User: The target is a lipocalin/cytosolic fatty-acid binding domain-containing protein from an Acidobacteriota bacterium: MRSALFLLFCWTALSAAERSTAPLRTVESFDPARYAGRWYEIARLPNKFQTACAGDVQVRYSLLDDGRLSVYNECREADGDLRSVQGVARRADPDEPASQLEVRFAPAWLSFLPVVWADYQVIDLAPDYSWAAVGEPTRRYFWLLSRAPRLDEGTLKGILQRAEAQGYDLSGLIRTPQKGMETAADGE

The starting design is a 63-residue minibinder: SAKKLQQFLPQLEWMIQRHDDAMENNPKNEKKRKALQKTKDGLQKMHKDLYPIYLQMKAEEQQ

Structure prediction before any mutation:
Amino acid sequence: MRSALFLLFCWTALSAAERSTAPLRTVESFDPARYAGRWYEIARLPNKFQTACAGDVQVRYSLLDDGRLSVYNECREADGDLRSVQGVARRADPDEPASQLEVRFAPAWLSFLPVVWADYQVIDLAPDYSWAAVGEPTRRYFWLLSRAPRLDEGTLKGILQRAEAQGYDLSGLIRTPQKGMETAADGE
Amino acid sequence: SAKKLQQFLPQLEWMIQRHDDAMENNPKNEKKRKALQKTKDGLQKMHKDLYPIYLQMKAEEQQ
Repeated sequence: MRSALFLLFCWTALSAAERSTAPLRTVESFDPARYAGRWYEIARLPNKFQTACAGDVQVRYSLLDDGRLSVYNECREADGDLRSVQGVARRADPDEPASQLEVRFAPAWLSFLPVVWADYQVIDLAPDYSWAAVGEPTRRYFWLLSRAPRLDEGTLKGILQRAEAQGYDLSGLIRTPQKGMETAADGE
Repeated sequence: SAKKLQQFLPQLEWMIQRHDDAMENNPKNEKKRKALQKTKDGLQKMHKDLYPIYLQMKAEEQQ
């Protein structure tokens, strides 16, 4: 009786601690020059800064001379207007993998404030850089990105299962509407 | 100009959200939460003051 209660308590405590404190595993090899270019958002967890975005969510990364990435985010609002924002991404820590970045959309002269930098962690990446999964340690944010406006459903399912194995709850995932998702050549 | 406000308003919205996230990440640090809230309130007031000006300037440029 006492041993069974101890095992149940240890199991639940270990489960809770593991989920609340475990770091995300990020890809070990990451080349920002190959990561540059246009990405379509295939899916995301709901978040407050994209509530105006009805669809056609895209990001463009450009490699800067200093090794940072310039970031241009764009989406279509419900009335058809485009909303865009410019930012910068950089390595979060020189002693950690290059797949652990942080991003800032605040004005550059505020870059000294830690609060303006958000974690950007590449937790999964195609060998040919055709798709990427992006998260952060609290697991409140998640994006699935692809070079094409759609992604093979089997590939998508595998990516989501691997993120869930790292503690993500993706039950609320939004499948992002994209112009051209029916005609994209995703099998090329 | 409307272009400068068009660029600045999303940056301001980002900073507001960043303060919300920082408060969420520090649920038990009341001193830090108060400081973050004070800064967020200032950012929200700035956004409230600038947004109508932006809309008016945008409408004028489309004419």

Where do they meet?

Model: Mostly along the binder's first helix. It lies across a hydrophobic patch that includes target Phe49, Phe105, Pro107 and Val115, flanked by the target's positively charged Lys48, Arg83 and Arg140. The second helix reaches target Asp81. All structures and outcomes here are computed, not measured.

User: With the starting design as the reference, what does the binder trial p.Trp14Met + p.Arg18Tyr + p.His19Phe do?

Model: It is predicted to diminish binding sharply. In the reference, binder Trp14 rests against target Phe49, Val103, Phe105 and Ala118, while binder Arg18 and His19 meet target Val115. The variant cannot be placed reliably, so its contacts are unknown. Losing the large ring or arginine's hydrogen bonds could each matter.

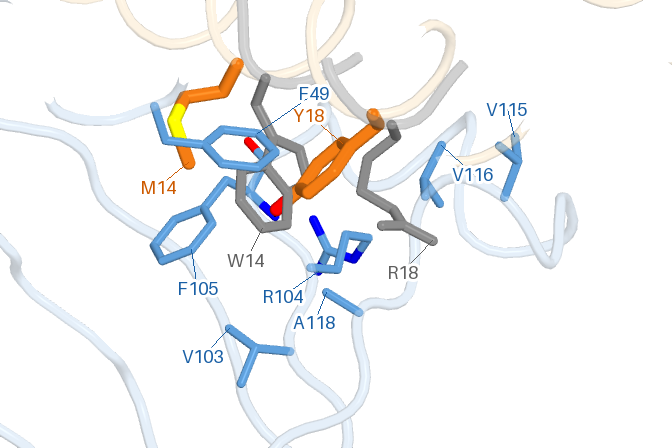
Mutations p.Trp14Met + p.Arg18Tyr near target Phe49, Phe105 and Val115, with old side chains gray, new ones orange and target residues blue. These views use one predicted model apiece and draw its polar contacts as dashes; the text follows the consensus of the predictions, so the two can differ.

User: What about p.Met15Gln + p.Arg18Trp + p.Leu36Phe?

Model: Predicted binding is greatly diminished. Binder Met15 normally covers target Ala106 and Pro107, while binder Leu36 only grazes target Val115. Glutamine may be too polar for that surface, and tryptophan cannot reproduce arginine's hydrogen bonding, but no dependable pose emerges to check either idea.

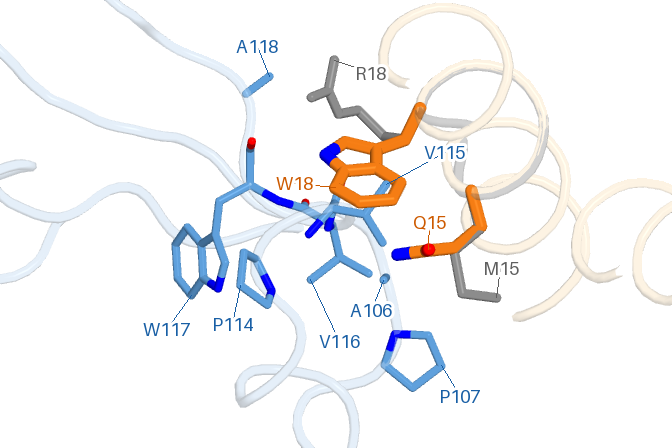
Mutations p.Met15Gln + p.Arg18Trp on the reference pose, beside target Pro107 and Val115.

User: And p.Gln11Arg + p.Trp14Asp + p.Asp21Tyr?

Model: Together they are expected to diminish binding severely. Binder Gln11 originally touches target Pro107, and binder Asp21 forms a salt bridge with target Arg140. The new arrangement is uncertain, but removing that bridge and putting an acid into the hydrophobic patch both look costly.

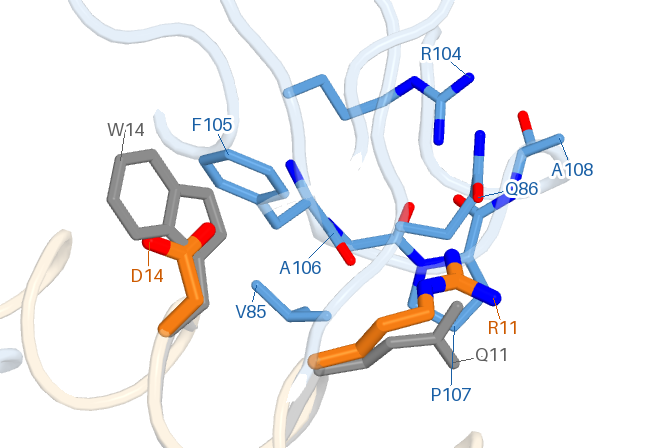
Mutations p.Gln11Arg + p.Trp14Asp on the reference pose, near target Phe105 and Pro107.

User: How does p.Glu13Asp + p.Trp14Ile + p.His19Leu fare?

Model: It strongly diminishes modelled binding, leaving no trustworthy placement. Binder Glu13 pairs with target Arg83 in the reference, and the shorter aspartate may not reach. Isoleucine and leucine are hydrophobic, but lack the flat rings they replace.

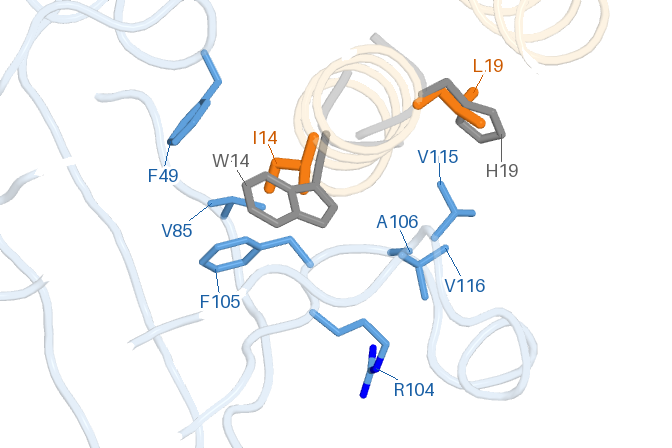
Mutations p.Trp14Ile + p.His19Leu on the reference pose, with target Phe49, Phe105 and Val115.

User: What happens with p.Arg18Leu alone?

Model: That is enough to diminish predicted binding drastically. Binder Arg18 hydrogen-bonds to the backbone of target Val115 and Trp117 and lies against target Val115 and Ala118. Leucine's side chain cannot donate hydrogen bonds, which may explain why the binder no longer settles into a clear position.

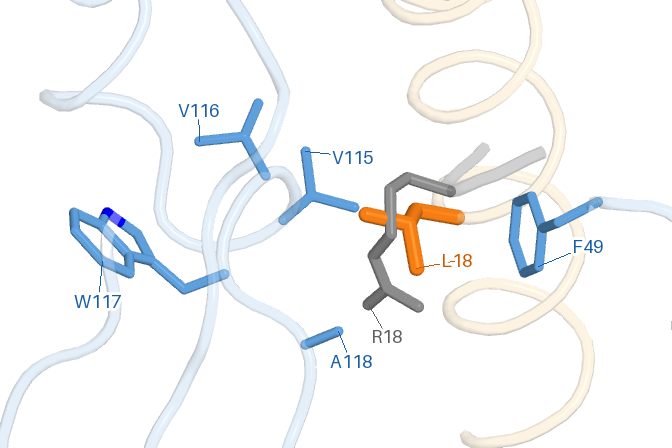
Mutation p.Arg18Leu beside target Val115, Trp117 and Ala118.

User: What of p.Asp21Gly + p.Glu24Ile + p.Asn25Leu?

Model: This trial is predicted to diminish binding heavily. All three original binder residues meet target Arg140, through a salt bridge, packing and a hydrogen bond respectively. The new contacts are unresolved, but none of the replacements offers that charge a polar side chain, and glycine may loosen the helix.

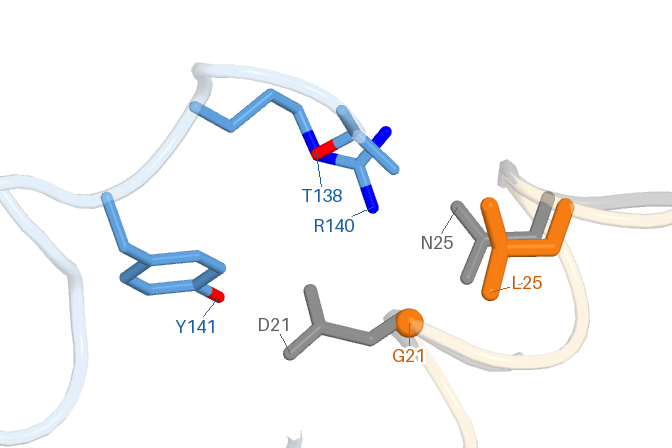
Mutations p.Asp21Gly + p.Asn25Leu on the reference pose, near target Arg140 and Tyr141.

User: What does an aromatic ring do, in p.Arg18Phe?

Model: It diminishes computed binding steeply, with no convincing pose. Phenylalanine supplies bulk but no side-chain donors for the target backbone, suggesting that packing alone is insufficient here.

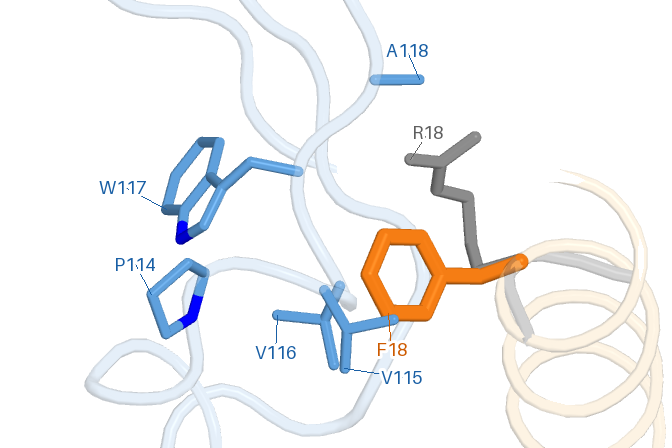
Mutation p.Arg18Phe on the reference pose, beside target Val115 and Trp117.

User: And p.Lys58Met, on the second helix?

Model: Expected binding is greatly diminished. Binder Lys58 forms a salt bridge with target Asp81, and methionine has a similar shape without the charge. The variant's position is uncertain, so perhaps that pair helps orient the binder.

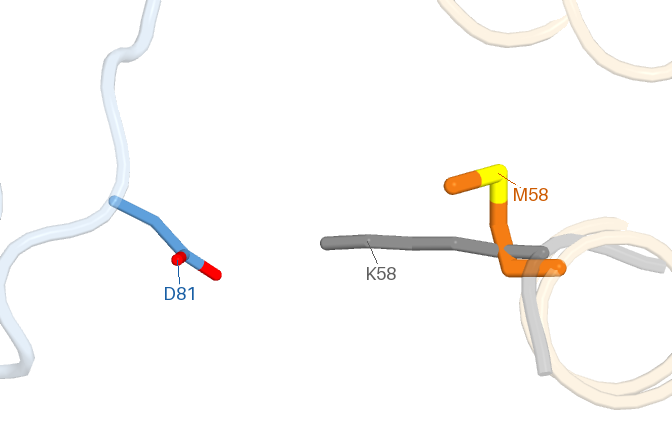
Mutation p.Lys58Met on the reference pose, opposite target Asp81.

User: How about p.Asp21Glu?

Model: It is predicted to diminish binding sharply despite keeping the charge. Besides pairing with target Arg140, binder Asp21 hydrogen-bonds to and rests against target Tyr141. An extra methylene may spoil that geometry, though there is no reliable structure to show it.

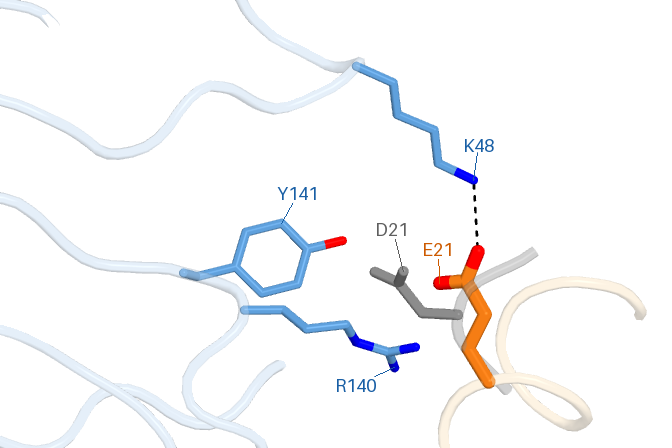
Mutation p.Asp21Glu among target Lys48, Arg140 and Tyr141.

User: What comes of p.Met15Arg + p.Ala22Lys + p.Glu24Gly?

Model: Modelled binding diminishes severely, and the pose becomes doubtful. Binder Ala22 only brushes target Val115, whereas binder Met15 and Glu24 lean on target Pro107 and Arg140 respectively. All three mutations make the binder more positive, which probably suits this positively flanked site poorly.

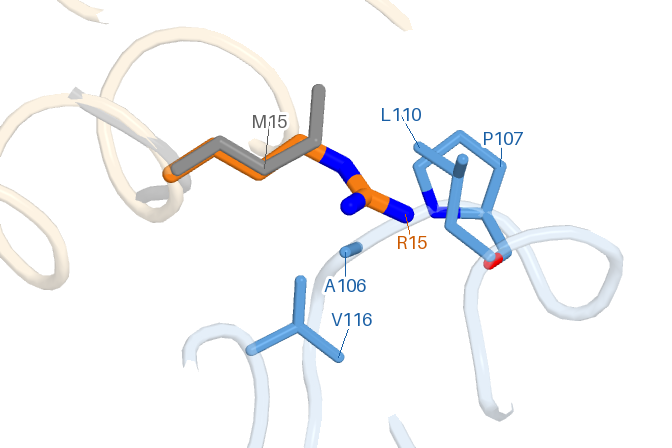
Mutation p.Met15Arg on the reference pose, near target Ala106, Pro107 and Leu110.

User: What about a polar replacement, p.Arg18Asn?

Model: This greatly diminishes predicted binding, and its contacts cannot be assigned. Asparagine can donate hydrogen bonds but is much shorter and neutral. Taken with leucine and phenylalanine, it suggests that engaging the backbone of target Val115 and Trp117 takes both arginine's reach and its charged tip.

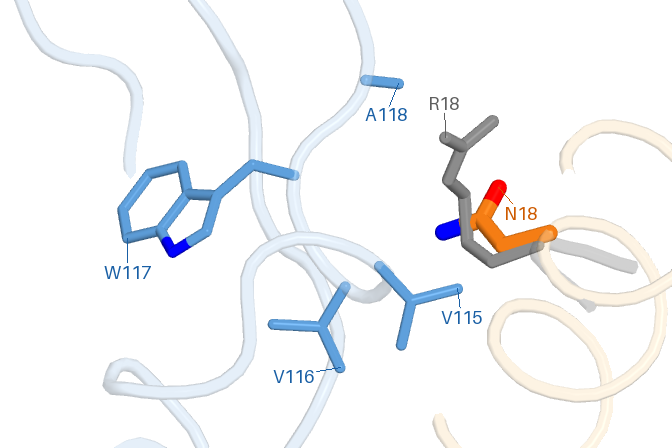
Mutation p.Arg18Asn on the reference pose, beside target Val115 and Trp117.

User: And p.Glu13Arg + p.Met15Val + p.Lys58Ile?

Model: The combination is expected to diminish binding drastically. It removes the partners of target Arg83 and Asp81 and shortens the side chain over target Pro107. No firm pose results, and the new arginine may also repel target Arg83.

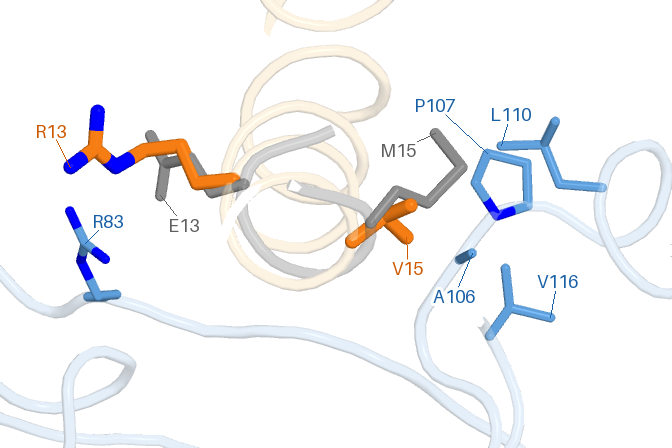
Mutations p.Glu13Arg + p.Met15Val with target Arg83, Ala106 and Pro107.

User: What does p.Gln11Tyr do?

Model: It strongly diminishes computed binding. Binder Gln11 sits against target Pro107, where a rigid ring might fit badly. With the variant's placement unclear, that contact doesn't really explain so large an effect.

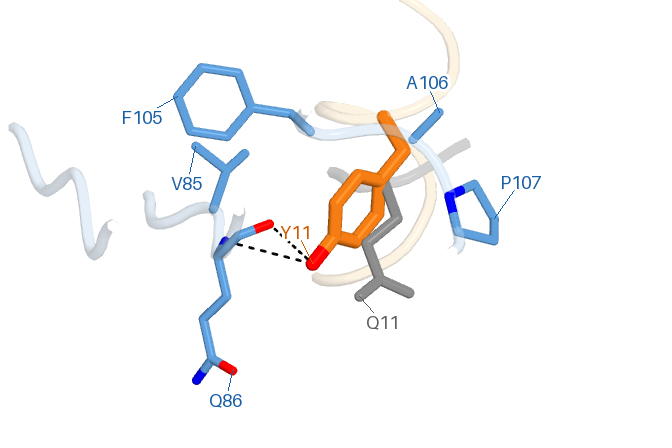
Mutation p.Gln11Tyr near target Val85, Phe105 and Pro107.

User: How does p.Trp14Tyr + p.Gln17Met + p.Asn25Asp fare?

Model: It is predicted to boost binding greatly, and becomes the reference. Binder Tyr14 keeps tryptophan's contact with target Phe49 and Phe105, and trades packing against target Val103 and Ala118 for Arg104, Ala106 and Val116. It also hydrogen-bonds to the backbone of target Val103 and Val116. A ring with a hydroxyl seems suited to a hydrophobic hollow edged with backbone groups.

Binder Met17 lies against target Phe49 and Tyr141, where glutamine touched target Lys48. Binder Asp25 turns a hydrogen bond with target Arg140 into a salt bridge, and binder Glu24 gains one there too. The mutations arrive together, so none can take the credit alone.

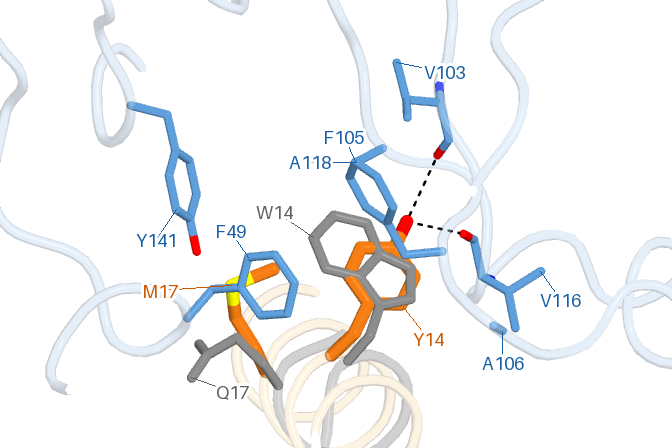
Mutations p.Trp14Tyr + p.Gln17Met among target Phe49, Val103, Val116 and Tyr141.

User: From that reference, what about p.Gln11Arg + p.Tyr14Arg + p.Glu24Leu?

Model: Predicted binding diminishes sharply, with no dependable pose. The binder gives up the glutamine beside target Pro107, the ring against target Phe49 and an acid paired with target Arg140. Added positive charge may compound those losses.

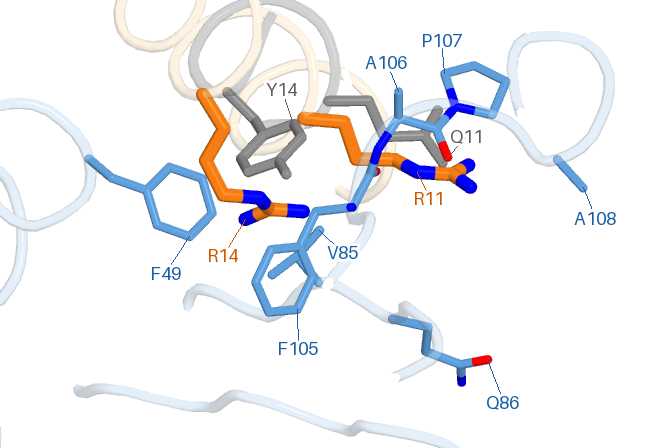
Mutations p.Gln11Arg + p.Tyr14Arg on the reference pose, near target Phe49, Phe105 and Pro107.

User: And p.Gln7Arg?

Model: Expected binding is essentially unchanged, so the reference stays. Neither side chain holds a persistent contact with the target in this comparison, which probably explains the tolerance.

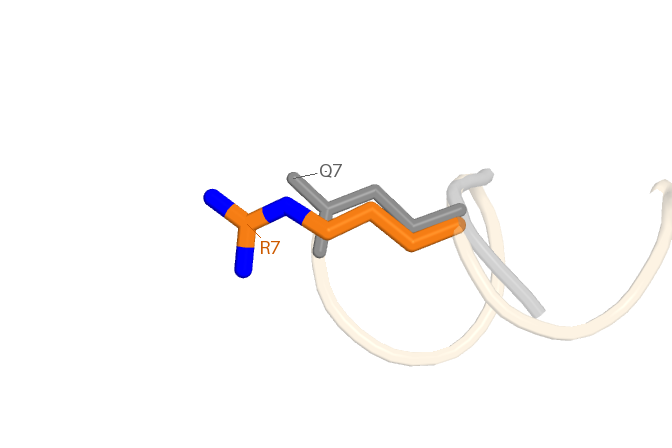
Mutation p.Gln7Arg, with no target residue near enough to draw.

User: What happens with p.Met17Leu?

Model: Modelled binding stays about level, and methionine is retained. Leucine still meets target Phe49 but exchanges target Tyr141 for Lys48. That lysine switches its salt bridge from binder Asp20 to Asp21. Binder Phe8 and Arg18 gain contact with target Pro107 and Phe49 respectively, while binder Gln6 and Pro10 lose theirs with target Leu82 and Arg83. The gains and losses appear to cancel.

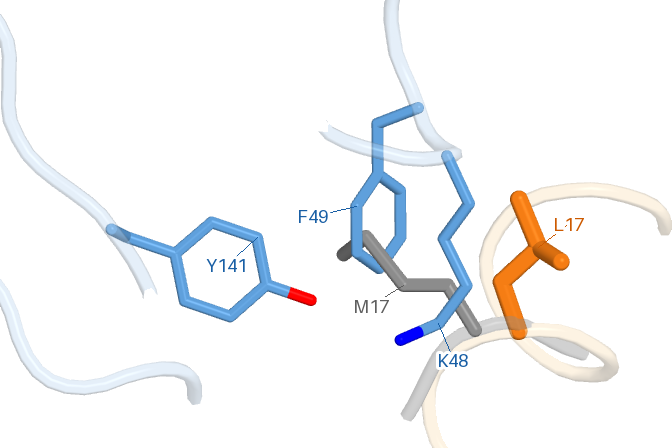
Mutation p.Met17Leu beside target Lys48, Phe49 and Tyr141.

User: What about p.Pro10Val?

Model: This mutation is predicted to boost binding and is carried forward. Valine keeps proline's contacts with target Arg83 and Val85 and adds target Phe49. Binder Lys3 gains hydrogen bonds to target Ser84 and the backbone of target Leu82, and binder Gln6 gains one to the backbone of target Ser84. Removing proline may let the start of the helix sit better against this strand.

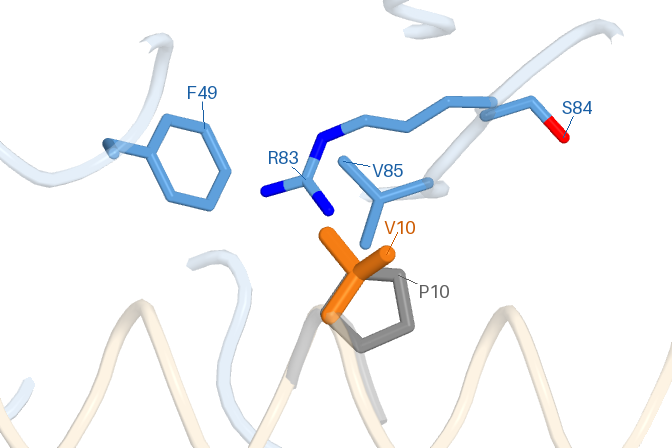
Mutation p.Pro10Val among target Phe49, Arg83, Ser84 and Val85.

User: Which design comes out best overall?

Model: The one carrying p.Pro10Val + p.Trp14Tyr + p.Gln17Met + p.Asn25Asp, which together are predicted to boost binding greatly over the start, with a confidently modelled interface.

Its sequence is: SAKKLQQFLVQLEYMIMRHDDAMEDNPKNEKKRKALQKTKDGLQKMHKDLYPIYLQMKAEEQQ

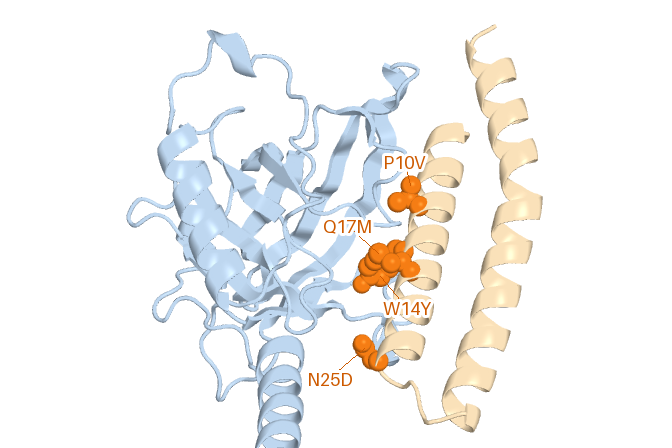
The final complex, with the target pale blue, the binder pale orange and side chains that differ from the start as orange spheres.

User: What does this target want from a binder?

Model: The predictions favor a helix with a hydrophobic center and matched charges around it. Centrally, binder Tyr14 combines ring packing with hydrogen bonds to the target backbone, supported by binder Val10, Met15 and either methionine or leucine at 17. Binder position 18 appears to need arginine's long reach to the backbone of target Val115 and Trp117.

Around that center, they favor acids facing the target's positive residues: binder Glu13 for target Arg83, binder Asp20 for target Lys48, and binder Asp21, Glu24 and Asp25 for target Arg140. Binder Lys58 supplies the opposite charge for target Asp81.

Single mutations argue against proline at binder position 10, tyrosine in place of Gln11, replacing Arg18, lengthening Asp21 and neutralizing Lys58. Combined mutations suggest, less directly, that the binder should also avoid a nonaromatic residue at 14 and extra positive charge along the middle of its contact face.